Biochemist: The target is a beta-hydroxyacyl-ACP dehydratase from Actinomycetes. Its sequence: MTRPLEIGTAGIRKRIPHRYPIMLVDRVTELVPGERLTALKAVTCNEPWYRELPESAVDFAYPQVMVIESWCQAAGLLVTEREPNPSAPAGTVMLFGGMADIRFHREVFPGDVLEHRVRLLRAVSDAAIFEGESVVAGETVLEVGRVAVATRPATELTGAPA

The starting minibinder: EIVKGDDYEVKLYESEDGKIITVEVKAKKWTSELFHLINKYFLKGKNILKKKLKKDEKSLSLKFNLEELPGGIILIAKFGAEKIN

The two are predicted to dock like this:
């Protein structure tokens, strides 16, 4: 019987370069290498986009763009697991080539826990195709029909020689 | 449409054939204003595309990247339509 791998916050920081205020994955609860990953992001009142709201504010929906980014960071953890070589810190960056069949079903609010489910469909040398969804309390909030993800050495983005 | 501030720039534009709506946000540092700006223009780009969808173009395609780079923060969101078939 194979136990699913779990990755805590410290392990996430070793695998992807995201840091405060854009580290949007708290824990990996299930990792099946080369197949799928489930990750959690707790949504709280103490997020940067809630800073400096007027006292009269009544709309606390979590930005849809950040739900997508959070899901994409989870996908990045599945990619780095296949090639988990951060030999150069932040040595690989994720570039999303495209997402298809994107559907937002409901808003997410403080107190919700996003459960990102990511499944690998296909991998090629420097790119992978994923699908999945994000779920809150058993209800789908985001569907991702297909995502193409490219990975590149960070040196290419900085202009530094390889 | 181009909107500039001291520490950021937002571009929202259409492709030549009008089938892709692009939102680009560039900034030097994270601020609360930047987070709200990113959300505002992401939704604006998505909504502009939705208004242009034909009856046989119901799925949303998206190229999305939000990264910190040595020169600052970049968001790129490219919205397109997919046919149902």

Where do they meet?

Structural biologist: The binder's first helix lies against target Pro21, Trp49 and Val65, while its fourth strand runs beside target Gly97 to Ile102. All structures and outcomes here are computed from predicted complexes, not measured.

Biochemist: Binder Ser61 only grazes target Met99. What would you anticipate from Ser61Leu?

Structural biologist: A predicted improvement, so this mutant becomes the parent. Leu61 rests against target Met99 and Ile102 and makes a backbone hydrogen bond with Met99, while binder Leu62 shifts its own from Met99 to Gly98. The greasy side chain probably anchors the strand.

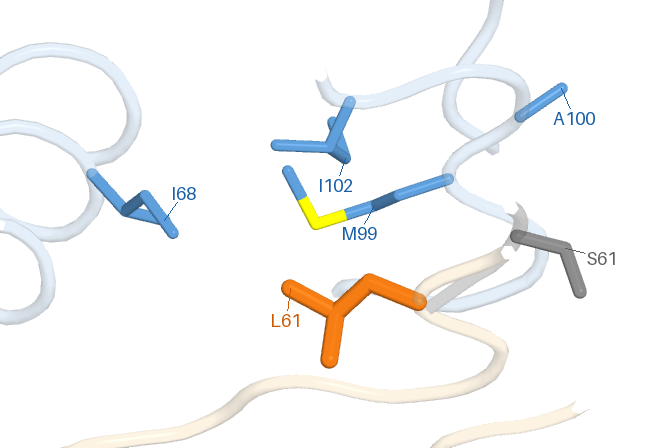
Ser61Leu near target Met99 and Ile102, with the old side chain gray, the new one orange and target residues blue. These views use one predicted model apiece and draw its polar contacts as dashes; the description keeps to bonds found in a majority of the models.

Biochemist: Binder Phe35 nestles against target Pro21, Pro48 and Trp49. Is Phe35Asp bad news?

Structural biologist: Yes, predicted binding suffers badly, and no reliable complex emerges. Burying a charge among those nonpolar rings is probably costly.

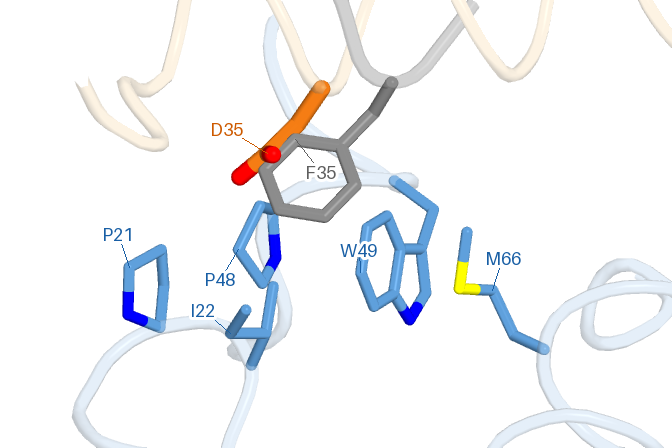
Phe35Asp near target Pro21, Pro48 and Trp49.

Biochemist: Binder Asn39 touches target Pro63. What does Asn39Gln do to affinity?

Structural biologist: Predicted affinity holds steady, so the parent stays. Gln39 also reaches target Trp49 and Val65, hydrogen-bonding to the latter's backbone, without evident benefit. Either amide seems to fit.

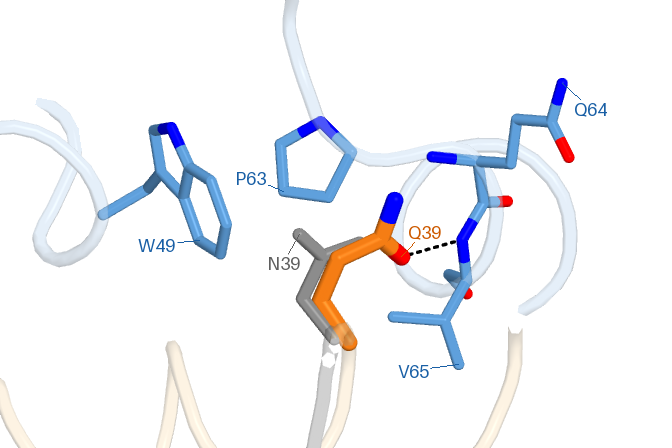
Asn39Gln near target Trp49, Pro63 and Val65.

Biochemist: Take Phe35Tyr, Leu62His, Lys63Arg and Asn65Gln together. Besides Phe35's contacts, Leu62 bonds to target Gly98, Lys63 skims Phe96, and Asn65 bonds to Met94's backbone. Does this hurt?

Structural biologist: Yes, it hurts predicted binding. Tyr35 hydrogen-bonds to target Pro21's backbone, but His62 and Gln65 lose their predecessors' bonds, and Arg63 stays peripheral. A looser strand may be responsible, though no swap is isolated.

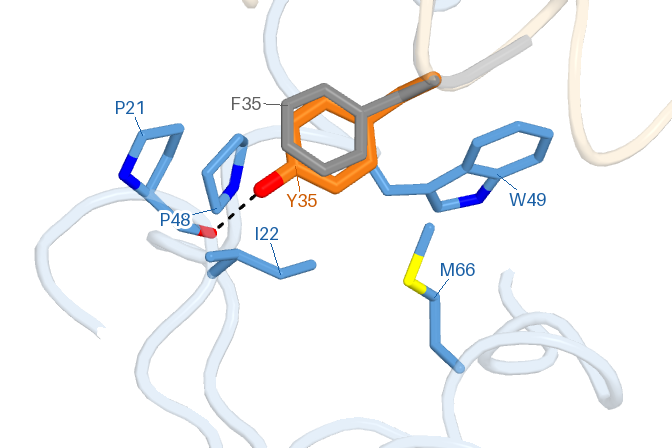
Phe35Tyr near target Pro21, Pro48, Trp49 and Met66.

Biochemist: What do you expect from Glu24Lys, Val25Ile, Lys46Arg and Glu67Arg? The first two positions make no lasting contact, Lys46 hydrogen-bonds to target Gln64, and Glu67 touches Leu157.

Structural biologist: Better predicted binding, making this the new parent. Lys24 and Ile25 stay off the target, and Arg46 keeps the Gln64 bond. Arg67 retains Leu157, adds Phe96 and bonds to Met94's backbone. Arginine's long reach may help, but the credit belongs to the set.

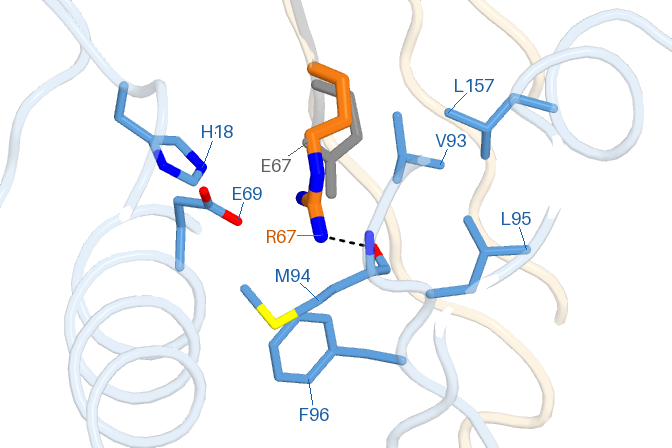
Glu67Arg near target Met94, Phe96 and Leu157.

Biochemist: In this parent, binder Asn39 touches target Trp49, Pro63 and Val65. Is Asn39Thr bad news?

Structural biologist: Yes, predicted binding suffers. Thr39 hydrogen-bonds to Trp49 but loses Val65, and binder Leu61 loses target Ile102. Threonine's short, branched shape may fit less well.

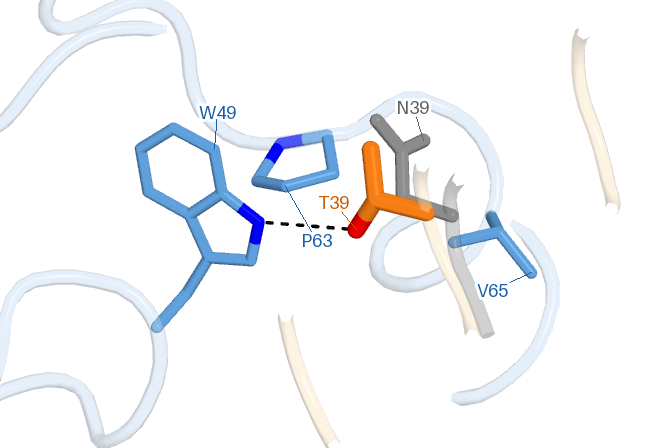
Asn39Thr near target Trp49, Pro63 and Val65.

Biochemist: And what does Asn39Leu do at that spot?

Structural biologist: It lowers predicted affinity. Leu39 keeps only Pro63, and binder His36 loses its bond to target Trp49's backbone. With glutamine tolerated, this position seems to prefer an amide.

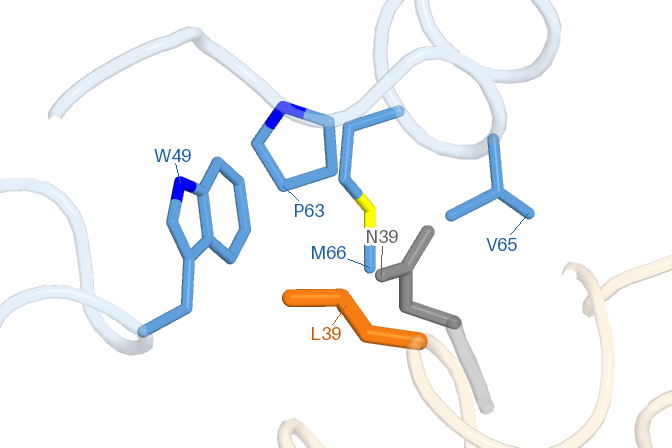
Asn39Leu near target Trp49, Pro63 and Val65.

Biochemist: Do Lys24Ser, Phe42Trp, Leu60Tyr and Leu66Phe together hurt? Lys24 is off the interface, Phe42 covers target Val65 and Ile68, Leu60 meets Gly98 and Ala100, and Leu66 meets Ile22 and Glu69.

Structural biologist: Yes, severely, in the prediction. Trp42 trades Ile68 for Phe104, Tyr60 merely brushes Met99, and Phe66 adds Met66. The larger rings may collectively crowd the interface.

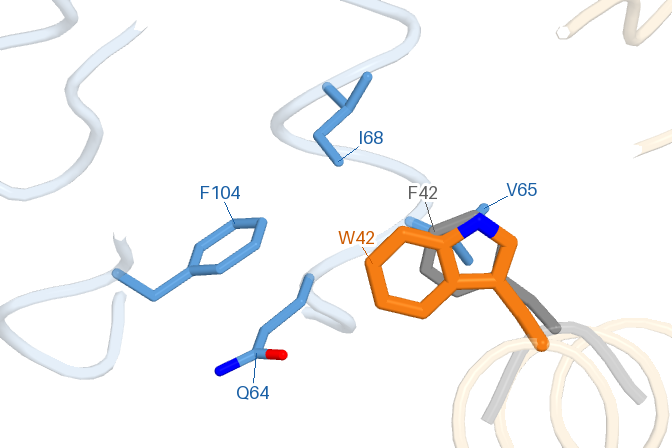
Phe42Trp near target Val65, Ile68 and Phe104.

Biochemist: What would you anticipate from Ser32Asp, His36Leu, Leu69Tyr and Ile76Phe? Ser32 hydrogen-bonds to target Glu52 and His36 to Trp49's backbone; Leu69 skims Leu157, and Ile76 leans on it.

Structural biologist: A steep predicted decline. Asp32 forms a salt bridge with target Arg51 but sits near the like-charged Glu52. Leu36 and Phe76 lose contact, and Tyr69 stays marginal. Those losses plausibly outweigh the bridge.

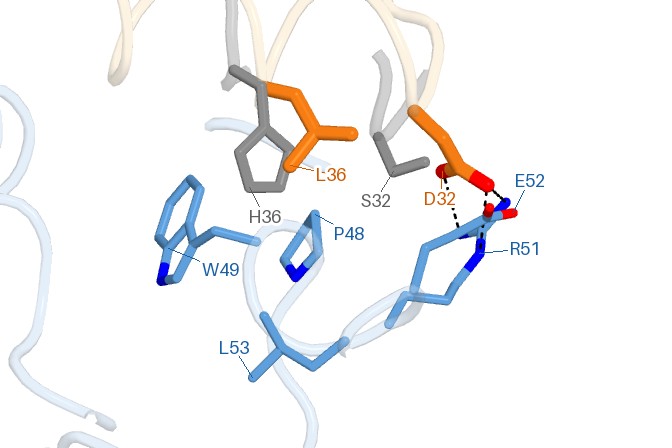
Ser32Asp and His36Leu near target Trp49, Arg51 and Glu52.

Biochemist: Are Tyr13Phe, Lys24Gln, Leu61Ala and Leu62Pro bad news together? The first two sit off the interface; both leucines pair with the target's backbone, and Leu61 contacts Met99 and Ile102.

Structural biologist: Yes, predicted binding suffers greatly, with no dependable placement of the binder. Alanine removes bulk and proline lacks a backbone NH, so either could undo the strand pairing.

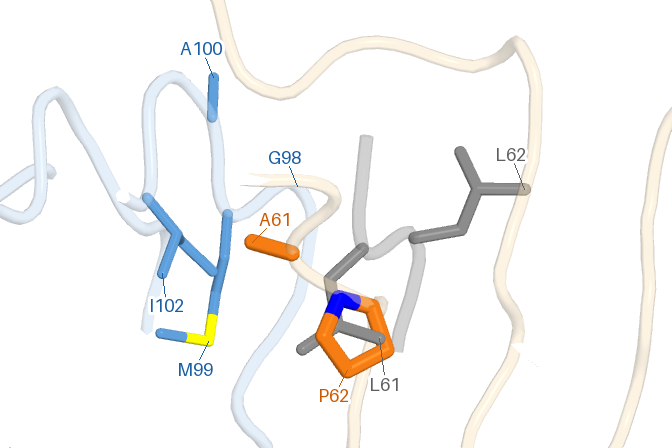
Leu61Ala and Leu62Pro, laid onto the parent's pose, near target Gly98, Met99 and Ile102.

Biochemist: What do Phe35Met, Arg46Phe, Lys63Leu and Leu66Ala do to affinity? Phe35 now contacts target Pro21, Ile22, Pro48 and Met66; Arg46 bonds to Gln64, Lys63 skims Phe96, and Leu66 meets Ile22 and Glu69.

Structural biologist: Predicted affinity falls sharply, and the binding arrangement is uncertain. Losing a ring, a hydrogen-bond donor and nonpolar bulk at once may be too much.

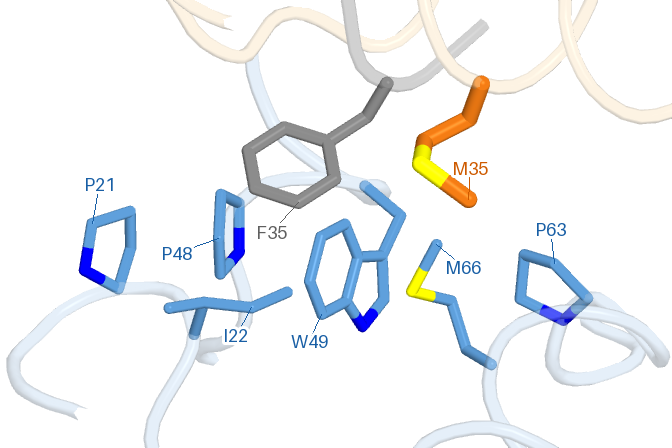
Phe35Met near target Pro21, Ile22, Pro48 and Met66.

Biochemist: Does Phe35Pro alone hurt, given those same neighbors?

Structural biologist: Yes, it greatly hurts predicted binding. Pro35 touches only target Trp49, and binder Arg46 loses its bond to Gln64. Proline probably underfills the site and may distort the helix.

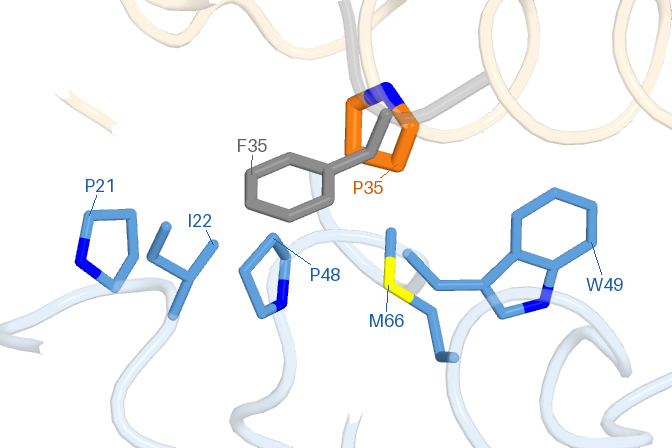
Phe35Pro near target Pro21, Pro48 and Trp49.

Biochemist: What do you expect from Phe42Leu, Leu61Met, Phe64Leu and Ile76Leu? Both phenylalanines cover target Val65 and Ile68, Leu61 holds Met99 and Ile102, and Ile76 meets Leu157.

Structural biologist: A large predicted decline. Leu42 loses Ile68, and Met61 loses Ile102 and its backbone bonds, while Leu64 and Leu76 keep their partners. All stay hydrophobic, so shape apparently matters too, though no one swap can be blamed.

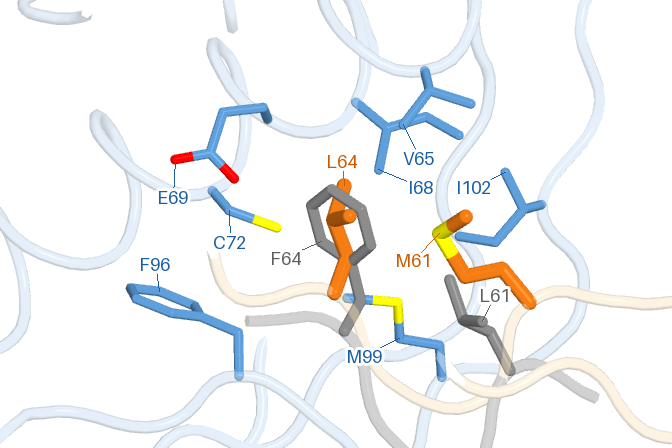
Phe64Leu and Leu61Met near target Val65, Ile68, Met99 and Ile102.

Biochemist: Is Phe42Glu by itself bad news, where the ring covers target Val65 and Ile68?

Structural biologist: Yes, predicted binding suffers badly. Glu42 keeps only Val65, and a carboxylate likely suits this greasy patch poorly. The tryptophan and leucine mutants also lost Ile68, suggesting that contact matters.

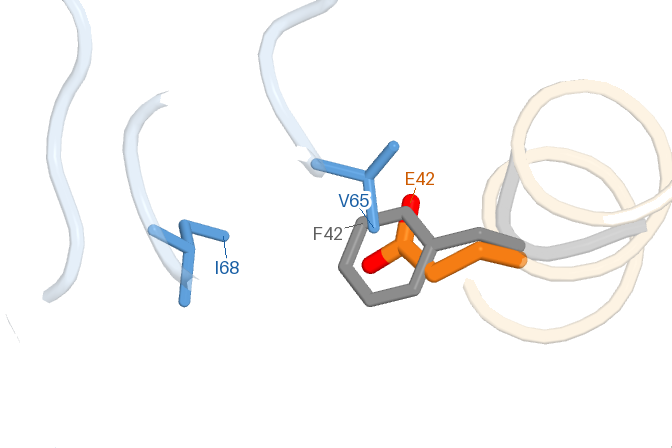
Phe42Glu near target Val65 and Ile68.

Biochemist: Binder Leu69 lightly brushes target Val93, Ala154, Leu157 and Thr158. What does Leu69Val do?

Structural biologist: It lowers predicted affinity. Val69 settles against Thr158, and the contacts don't explain the drop.

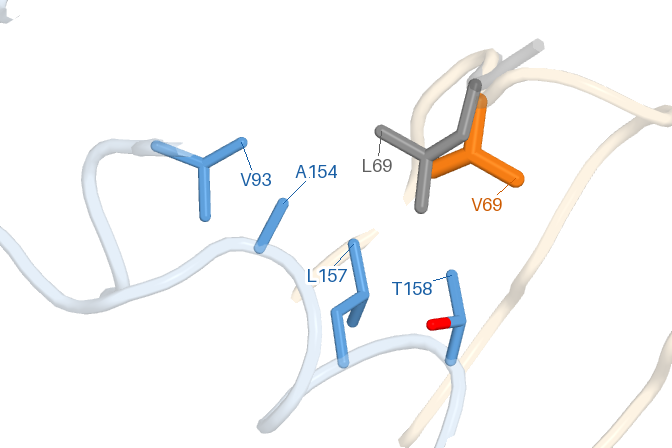
Leu69Val near target Val93, Ala154, Leu157 and Thr158.

Biochemist: Which design comes out best?

Structural biologist: The parent carrying Ser61Leu, Glu24Lys, Val25Ile, Lys46Arg and Glu67Arg, which is predicted to bind far better than the start. Its sequence: EIVKGDDYEVKLYESEDGKIITVKIKAKKWTSELFHLINKYFLKGRNILKKKLKKDEKSLLLKFNLRELPGGIILIAKFGAEKIN

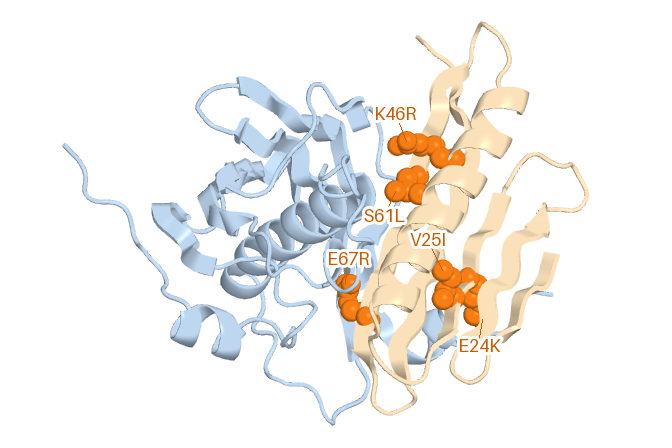
The final complex, with the target pale blue, the binder pale orange and side chains that differ from the start as orange spheres.

Biochemist: So what does this target want from a binder?

Structural biologist: On the binder's helix, the predictions favor Phe35 against target Pro21, Ile22, Pro48 and Met66, Phe42 over Val65 and Ile68, and an amide at position 39. On the strand, they favor Leu61 against target Met99 and Ile102, with backbone pairing from Phe96 to Met99. Binder His36, Arg46, Phe64, Leu66 and Arg67 also carry the modelled interface, though their individual worth is untested.

They argue against acids at binder positions 35 and 42, proline at 35, threonine or leucine at 39, and valine at 69. Proline in the pairing strand and resizing several hydrophobic side chains at once also look risky, and an extra hydrogen bond or salt bridge is no guarantee of better predicted binding.